The target is a DUF3846 domain-containing protein from Mammaliicoccus sciuri.

Target sequence: MTQVILYDNKTRTFSQVIIPQRDVPYEFMCELLNCEMIELVSLTNDIDIFVDENGLLKEFTDINVLQDLKTGFQHQMTGKMLFVTADEEDGSTVGLSDEQVKYIIDNVVIKTVPAHLFL

Starting minibinder sequence: HWNPEFKPLSKRVSKEDGKTIIVVISEVTIEDDDGNKTVYTGVTTTTYDPDGNNELVRTEFHR

Predicted starting complex, target first:
Amino acid sequence: MTQVILYDNKTRTFSQVIIPQRDVPYEFMCELLNCEMIELVSLTNDIDIFVDENGLLKEFTDINVLQDLKTGFQHQMTGKMLFVTADEEDGSTVGLSDEQVKYIIDNVVIKTVPAHLFL
Amino acid sequence: HWNPEFKPLSKRVSKEDGKTIIVVISEVTIEDDDGNKTVYTGVTTTTYDPDGNNELVRTEFHR
């Protein structure tokens, strides 16, 4: 059982997605993020976020302002955000532990604002 | 498992493009470390490929 967390900027909600495979395939991540190329942003040592690599080059209507309340980490991204982790031994993208999911729900705040207010 | 508590409210089964789709709407209770409970509406969608393989489960949490 593999679980990942997806933030949808249009509905401003978190979703849990569960798949039967151990690894999270690259093509599946692109489908979840609705894009062709993804880039990685590290939230913590153990938790990574994938986003559309070209999100800022496309027309976007809103910006996500992410804050980790426990560490003070802050970052600005567009589009959907996919939370995953990496296997320590082979570096493949894998699902989150229950502890990592709880960390995200408890500590990560995302404010999605209209892009014109931010620029 | 972090184990949110699900109370099912409704279930709908349909078929789209040969895939079986099951949608369960639930009341979902999540407890923080301090014992505080937050209640969400959970929309759980389970999808099976046409041969009944590759179970995909997605739960969207709404406050």

All structures and outcomes here are computed rather than measured, with each effect judged by comparing predicted interfaces.

## Tryptophan 2 to isoleucine and histidine 62 to leucine

Each variant is compared with its parent, the best design so far, beginning with the starting sequence. The first changes binder tryptophan 2 to isoleucine and histidine 62 to leucine. Trp2, in a loop, rests against the target's helical residues Asp98, Val101 and Ile105, while His62, on the binder's fourth strand, meets target Thr13. The variant scores below the parent. It cannot be placed reliably on the target, and the effects of the two replacements cannot be separated.

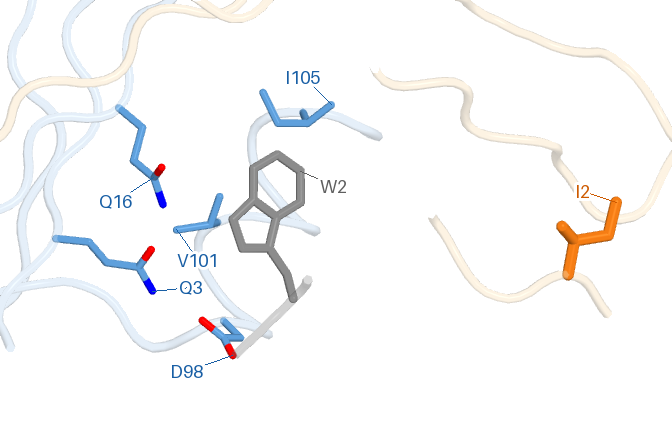
Tryptophan 2 (gray) to isoleucine (orange), overlaid on the parent's pose, with target Asp98, Val101 and Ile105 (blue). Throughout, dashed lines are the polar contacts of just the one model drawn; some don't hold up in repeat predictions, and the text doesn't count them.

## Tryptophan 2 to lysine

Changing tryptophan 2 to lysine alone puts a flexible, charged chain where the indole ring meets target Asp98, Val101 and Ile105. The result is a far poorer predicted binder, with no dependable pose. Lysine could in principle pair with Asp98, but it probably cannot cover the nonpolar valine and isoleucine as a broad ring does.

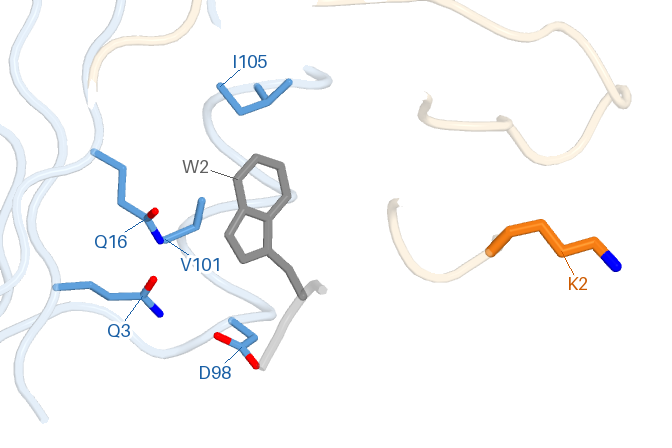
Tryptophan 2 to lysine, overlaid on the parent's pose beside target Asp98, Val101 and Ile105.

## Phenylalanine 61 to methionine

Binder Phe61 lies on the fourth strand, its backbone hydrogen bonded to that of target Phe14. Changing phenylalanine 61 to methionine leaves the variant far behind in the prediction, and its position on the target becomes uncertain. Methionine offers the same backbone groups, so the loss suggests that the ring helps hold the strand in place.

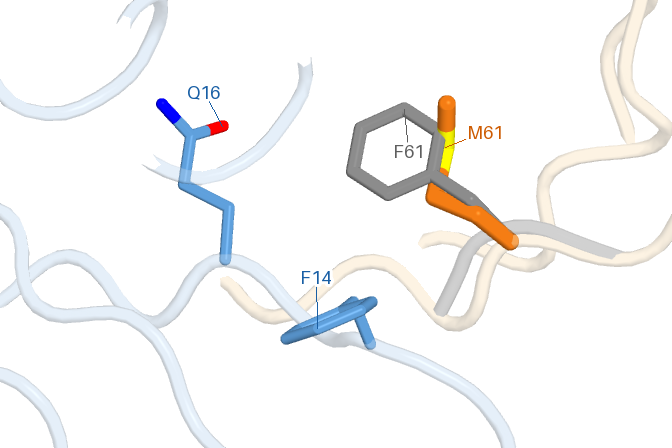
Phenylalanine 61 to methionine, overlaid on the parent's pose near target Phe14 and Gln16.

## Glutamate 60 to isoleucine

On the same strand, changing glutamate 60 to isoleucine removes a negative charge close to target Asp8. The variant scores about level with the parent and is not kept. Ile60 lies against target Thr13 and Ser15, and binder Arg58 gains a hydrogen bond to Ser15, but binder His62 loses its contact with Thr13. These gains and losses may cancel.

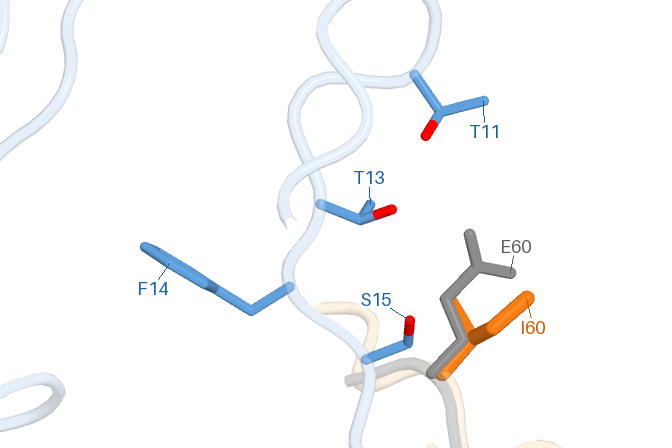
Glutamate 60 to isoleucine, with target Thr11, Thr13, Phe14 and Ser15.

## Phenylalanine 61 to serine

Changing phenylalanine 61 to serine puts a small polar side chain on the residue that pairs with target Phe14. This variant scores far below the parent, and no reliable complex emerges. Losing the ring's nonpolar bulk plausibly leaves this end of the strand unsupported.

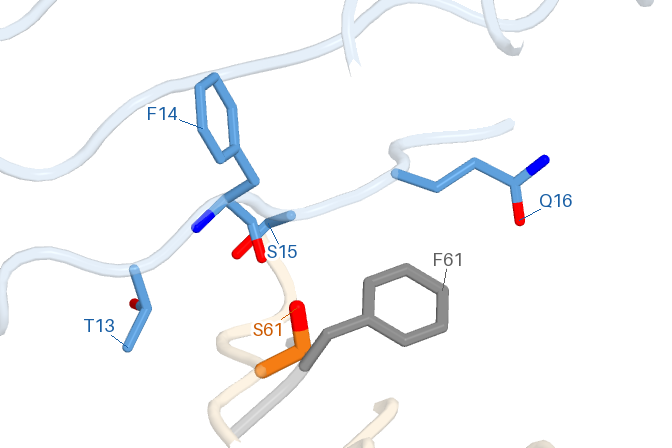
Phenylalanine 61 to serine, overlaid on the parent's pose along target Thr13 to Gln16.

## Phenylalanine 61 to valine

The replacement of phenylalanine 61 by valine sets a branched, nonpolar residue opposite the backbone of target Phe14. The variant is a much poorer predicted binder and has no well-defined pose. Since valine suits strands, strand preference and hydrophobicity together appear insufficient without phenylalanine's size and shape.

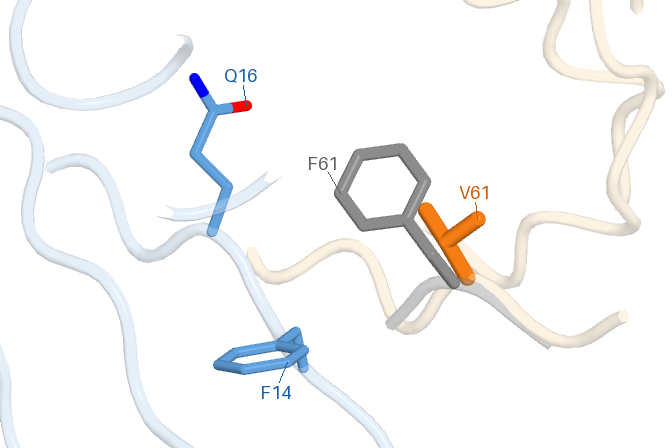
Phenylalanine 61 to valine, overlaid on the parent's pose near target Phe14 and Gln16.

## Leucine 56 to methionine

Near the beginning of the fourth strand, binder Leu56 touches Phe28 on a target helix. With leucine 56 changed to methionine, the variant comes out far ahead in the prediction and becomes the parent. Met56 keeps the Phe28 contact and also reaches target Val17. Its longer, flexible chain probably fits this hydrophobic patch more closely.

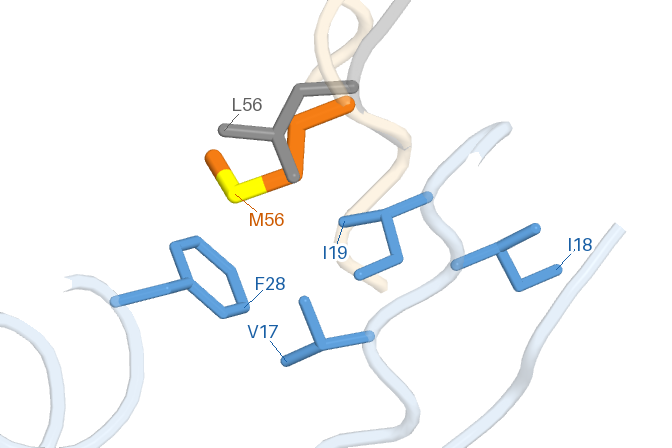
Leucine 56 to methionine, with target Val17, Ile18, Ile19 and Phe28.

## Histidine 1 to asparagine

This variant changes histidine 1 to asparagine at the binder's amino terminus, which in the current parent only grazes target Lys102. It scores above the parent, and Asn1 is carried forward. The asparagine makes glancing contact with target Glu99 and Lys102, too little to explain the improvement.

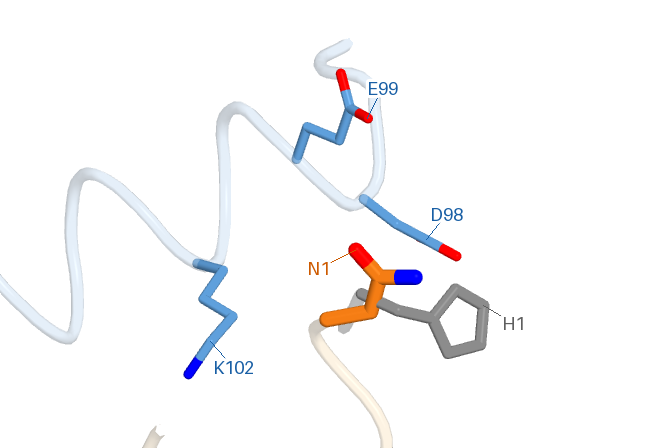
Histidine 1 to asparagine, with target Asp98, Glu99 and Lys102.

## Glutamate 55 to methionine

Binder Glu55, on the fourth strand, brushes target Ile19 and Pro20. Changing glutamate 55 to methionine gives a poorer predicted binder, so the glutamate stays. Met55 skims the same residues along with target Met1 and Ile18, without settling against any. The contacts offer no clear cause, although a hydrophobic chain left unburied may be a poor exchange for a charged one.

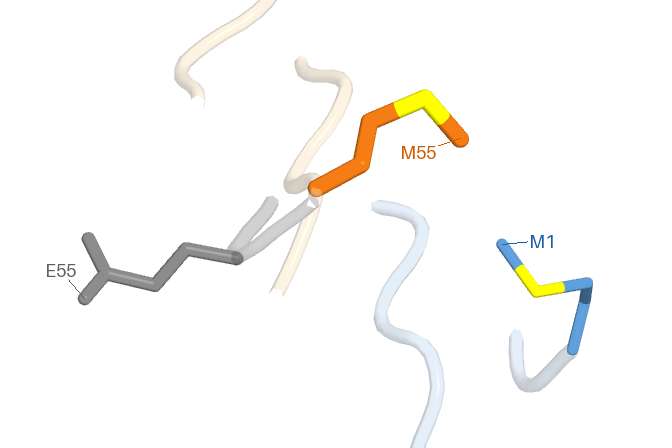
Glutamate 55 to methionine, with target Met1.

## Methionine 56 to isoleucine

Changing methionine 56 to isoleucine brings a stiffer, branched side chain to the position touching target Val17 and Phe28. The variant is a better predicted binder and takes over as parent. Ile56 retains Phe28 and exchanges Val17 for target Ile19, while binder Asn54 gains a hydrogen bond to target Gln21. Isoleucine's preference for strands may steady this segment while preserving the nonpolar fit.

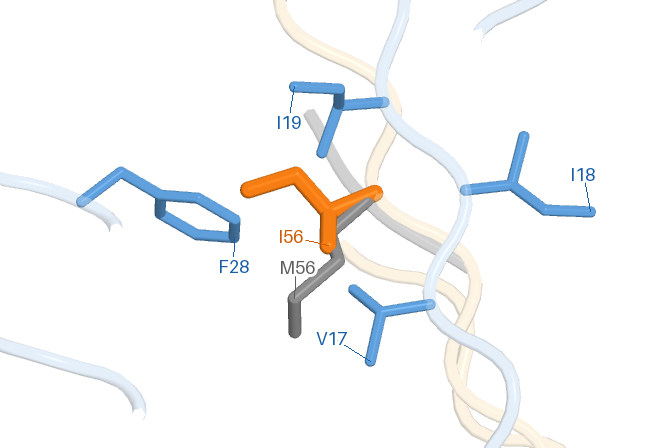
Methionine 56 to isoleucine, with target Val17, Ile18, Ile19 and Phe28.

## Arginine 58 to isoleucine

Midway along the fourth strand, binder Arg58 leans on target Val17. Changing arginine 58 to isoleucine leaves the prediction essentially unchanged, and the parent is retained. Ile58 also meets Val17, which suggests that this contact relies on arginine's hydrocarbon stem more than its charge.

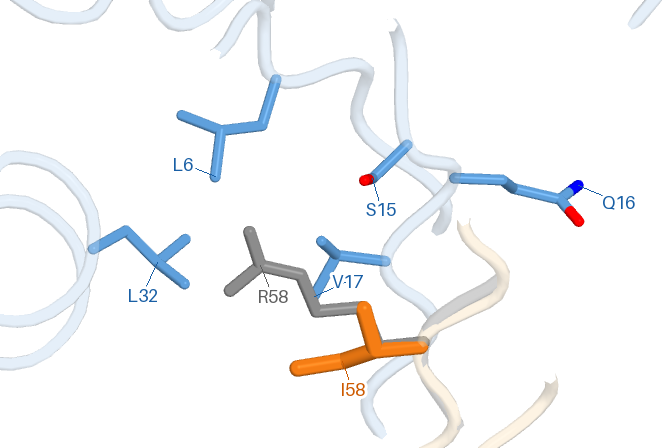
Arginine 58 to isoleucine, with target Leu6, Ser15, Val17 and Leu32.

## Phenylalanine 61 to tryptophan

Changing phenylalanine 61 to tryptophan enlarges the aromatic residue whose backbone bonds to target Phe14. The variant falls far behind in the prediction. Trp61 presses against target Phe14, Ser15, Gln16 and Ile105, and binder Arg58 and Glu60 gain hydrogen bonds to target Ser15 and Thr13, respectively. The backbone bond to Phe14, however, is gone. The larger ring may disturb the strand pairing at a cost the added contacts cannot repay.

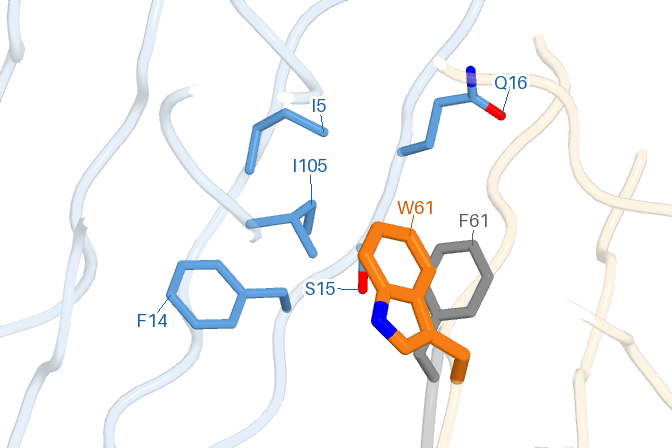
Phenylalanine 61 to tryptophan, with target Phe14, Ser15, Gln16 and Ile105.

## Aspartate 33 to valine

Asp33, in a binder loop, forms a salt bridge with target Lys102 but also sits near the negative charge of target Asp106. With aspartate 33 changed to valine, the variant scores on a par with the parent and is set aside. Val33 has no persistent contact with the target, so the lost attraction and the relieved repulsion may roughly balance.

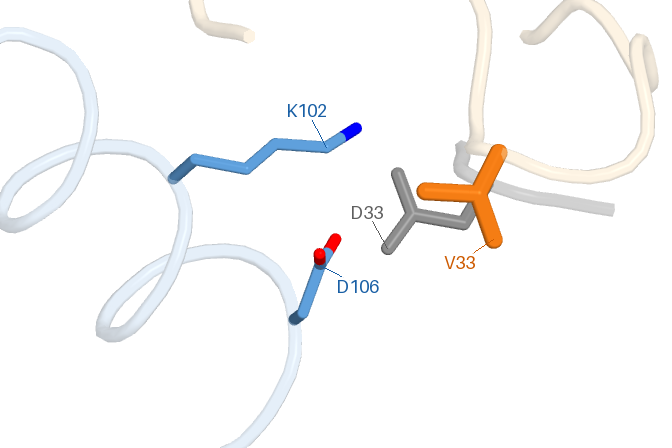
Aspartate 33 to valine, with target Lys102 and Asp106.

## Glutamate 55 to aspartate and arginine 58 to methionine

Two fourth-strand replacements come together: glutamate 55 to aspartate and arginine 58 to methionine. In the parent, Glu55 lightly touches target Ile18, Ile19 and Pro20, and Arg58 rests on target Val17. The pair scores far below the parent. Asp55 keeps the same faint contacts and Met58 meets target Ser15 and Val17, but binder Asn54 loses its hydrogen bond to target Gln21. That loss may contribute, though neither replacement can be singled out.

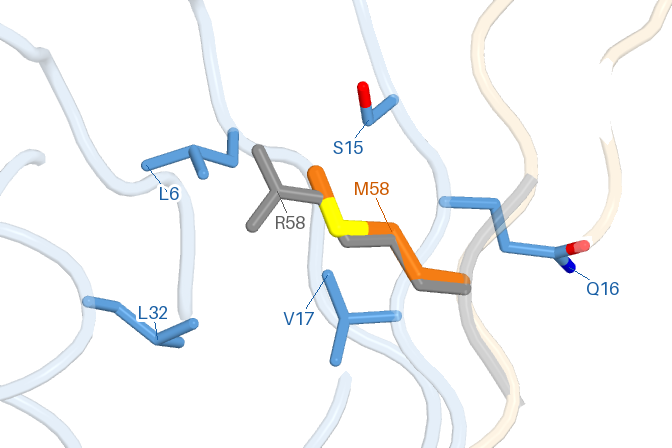
Arginine 58 to methionine, with target Leu6, Ser15, Val17 and Leu32.

## Isoleucine 56 to tyrosine

Changing isoleucine 56 to tyrosine introduces a ring with a polar tip where the binder meets target Ile19 and Phe28. The variant comes out behind in the prediction. Tyr56 contacts target Ile19 and Pro20 and hydrogen bonds to Gln21, but it leaves Phe28, and binder Asn54 loses its own bond to Gln21. The ring seems ill suited to a patch that leucine, methionine and isoleucine all reach.

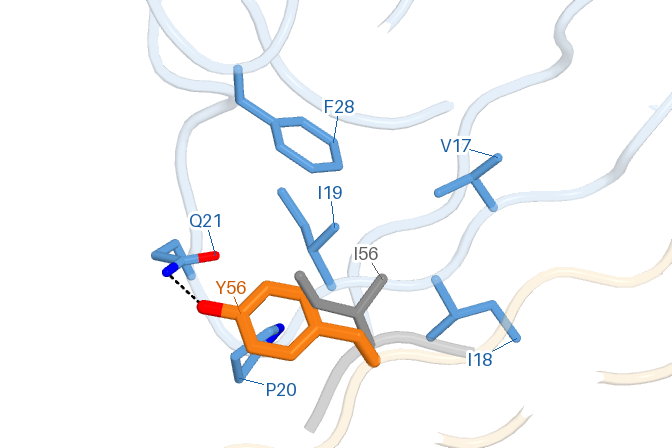
Isoleucine 56 to tyrosine, with target Ile19, Pro20, Gln21 and Phe28.

## Asparagine 54 to phenylalanine and valine 57 to glutamine

This variant changes asparagine 54 to phenylalanine and valine 57 to glutamine. Asn54, in a binder loop, hydrogen bonds to target Gln21, while Val57, on the fourth strand, pairs with the backbone of target Ile18. The combination scores above the parent, and both replacements are kept. Phe54 gives up the Gln21 bond and spreads over target Met1, Ile18, Ile19 and Pro20, and Gln57 preserves the backbone pairing. Binder Ile56 and Arg58 gain contacts with target Val17 and Ser15, respectively. Broader nonpolar coverage is a plausible cause, but neither replacement is tested alone.

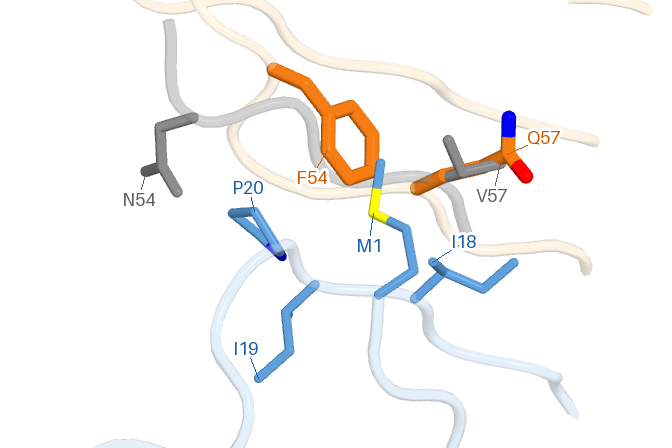
Asparagine 54 to phenylalanine and valine 57 to glutamine, with the parent overlaid on the new pose beside target Met1, Ile18, Ile19 and Pro20.

## What the predictions favor

The best design carries Asn1, Phe54, Ile56 and Gln57, and is a far better predicted binder than the start, with a confidently modelled interface.

Final sequence: NWNPEFKPLSKRVSKEDGKTIIVVISEVTIEDDDGNKTVYTGVTTTTYDPDGNFEIQRTEFHR

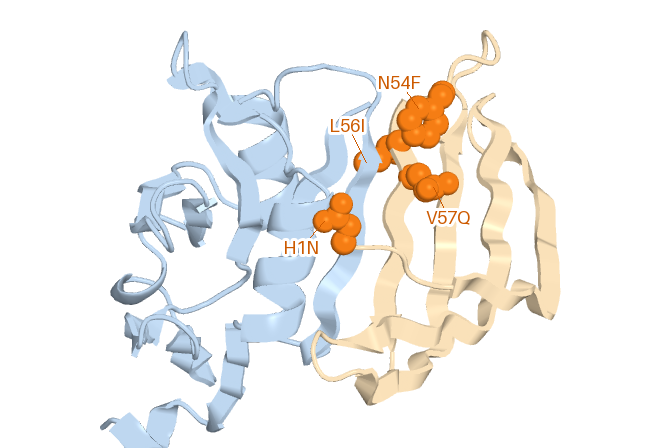
The final complex, with the target in pale blue, the binder in pale orange and side chains that differ from the start as orange spheres.

The predictions favor a binder that pairs a strand with the target's, joining the backbones of binder residues 57, 59 and 61 to target Ile18, Gln16 and Phe14. Position 61 appears to need phenylalanine, since smaller, more flexible and larger alternatives all fall far behind.

Hydrophobic side chains complete the modelled interface. Binder Trp2 supplies a broad ring against target Asp98, Val101 and Ile105. Position 56 favors a nonpolar, nonaromatic chain, with isoleucine the best of those tried, against target Val17, Ile19 and Phe28. Phenylalanine at 54, at least alongside Gln57, suits the surface around target Met1 and Pro20.

Binder positions 33, 58 and 60 each tolerate the single nonpolar replacement tried, without benefit. The predictions argue against lysine at 2, methionine at 55, tyrosine at 56 and aspartate at 55 combined with methionine at 58, and against adding side-chain contacts at the expense of backbone pairing.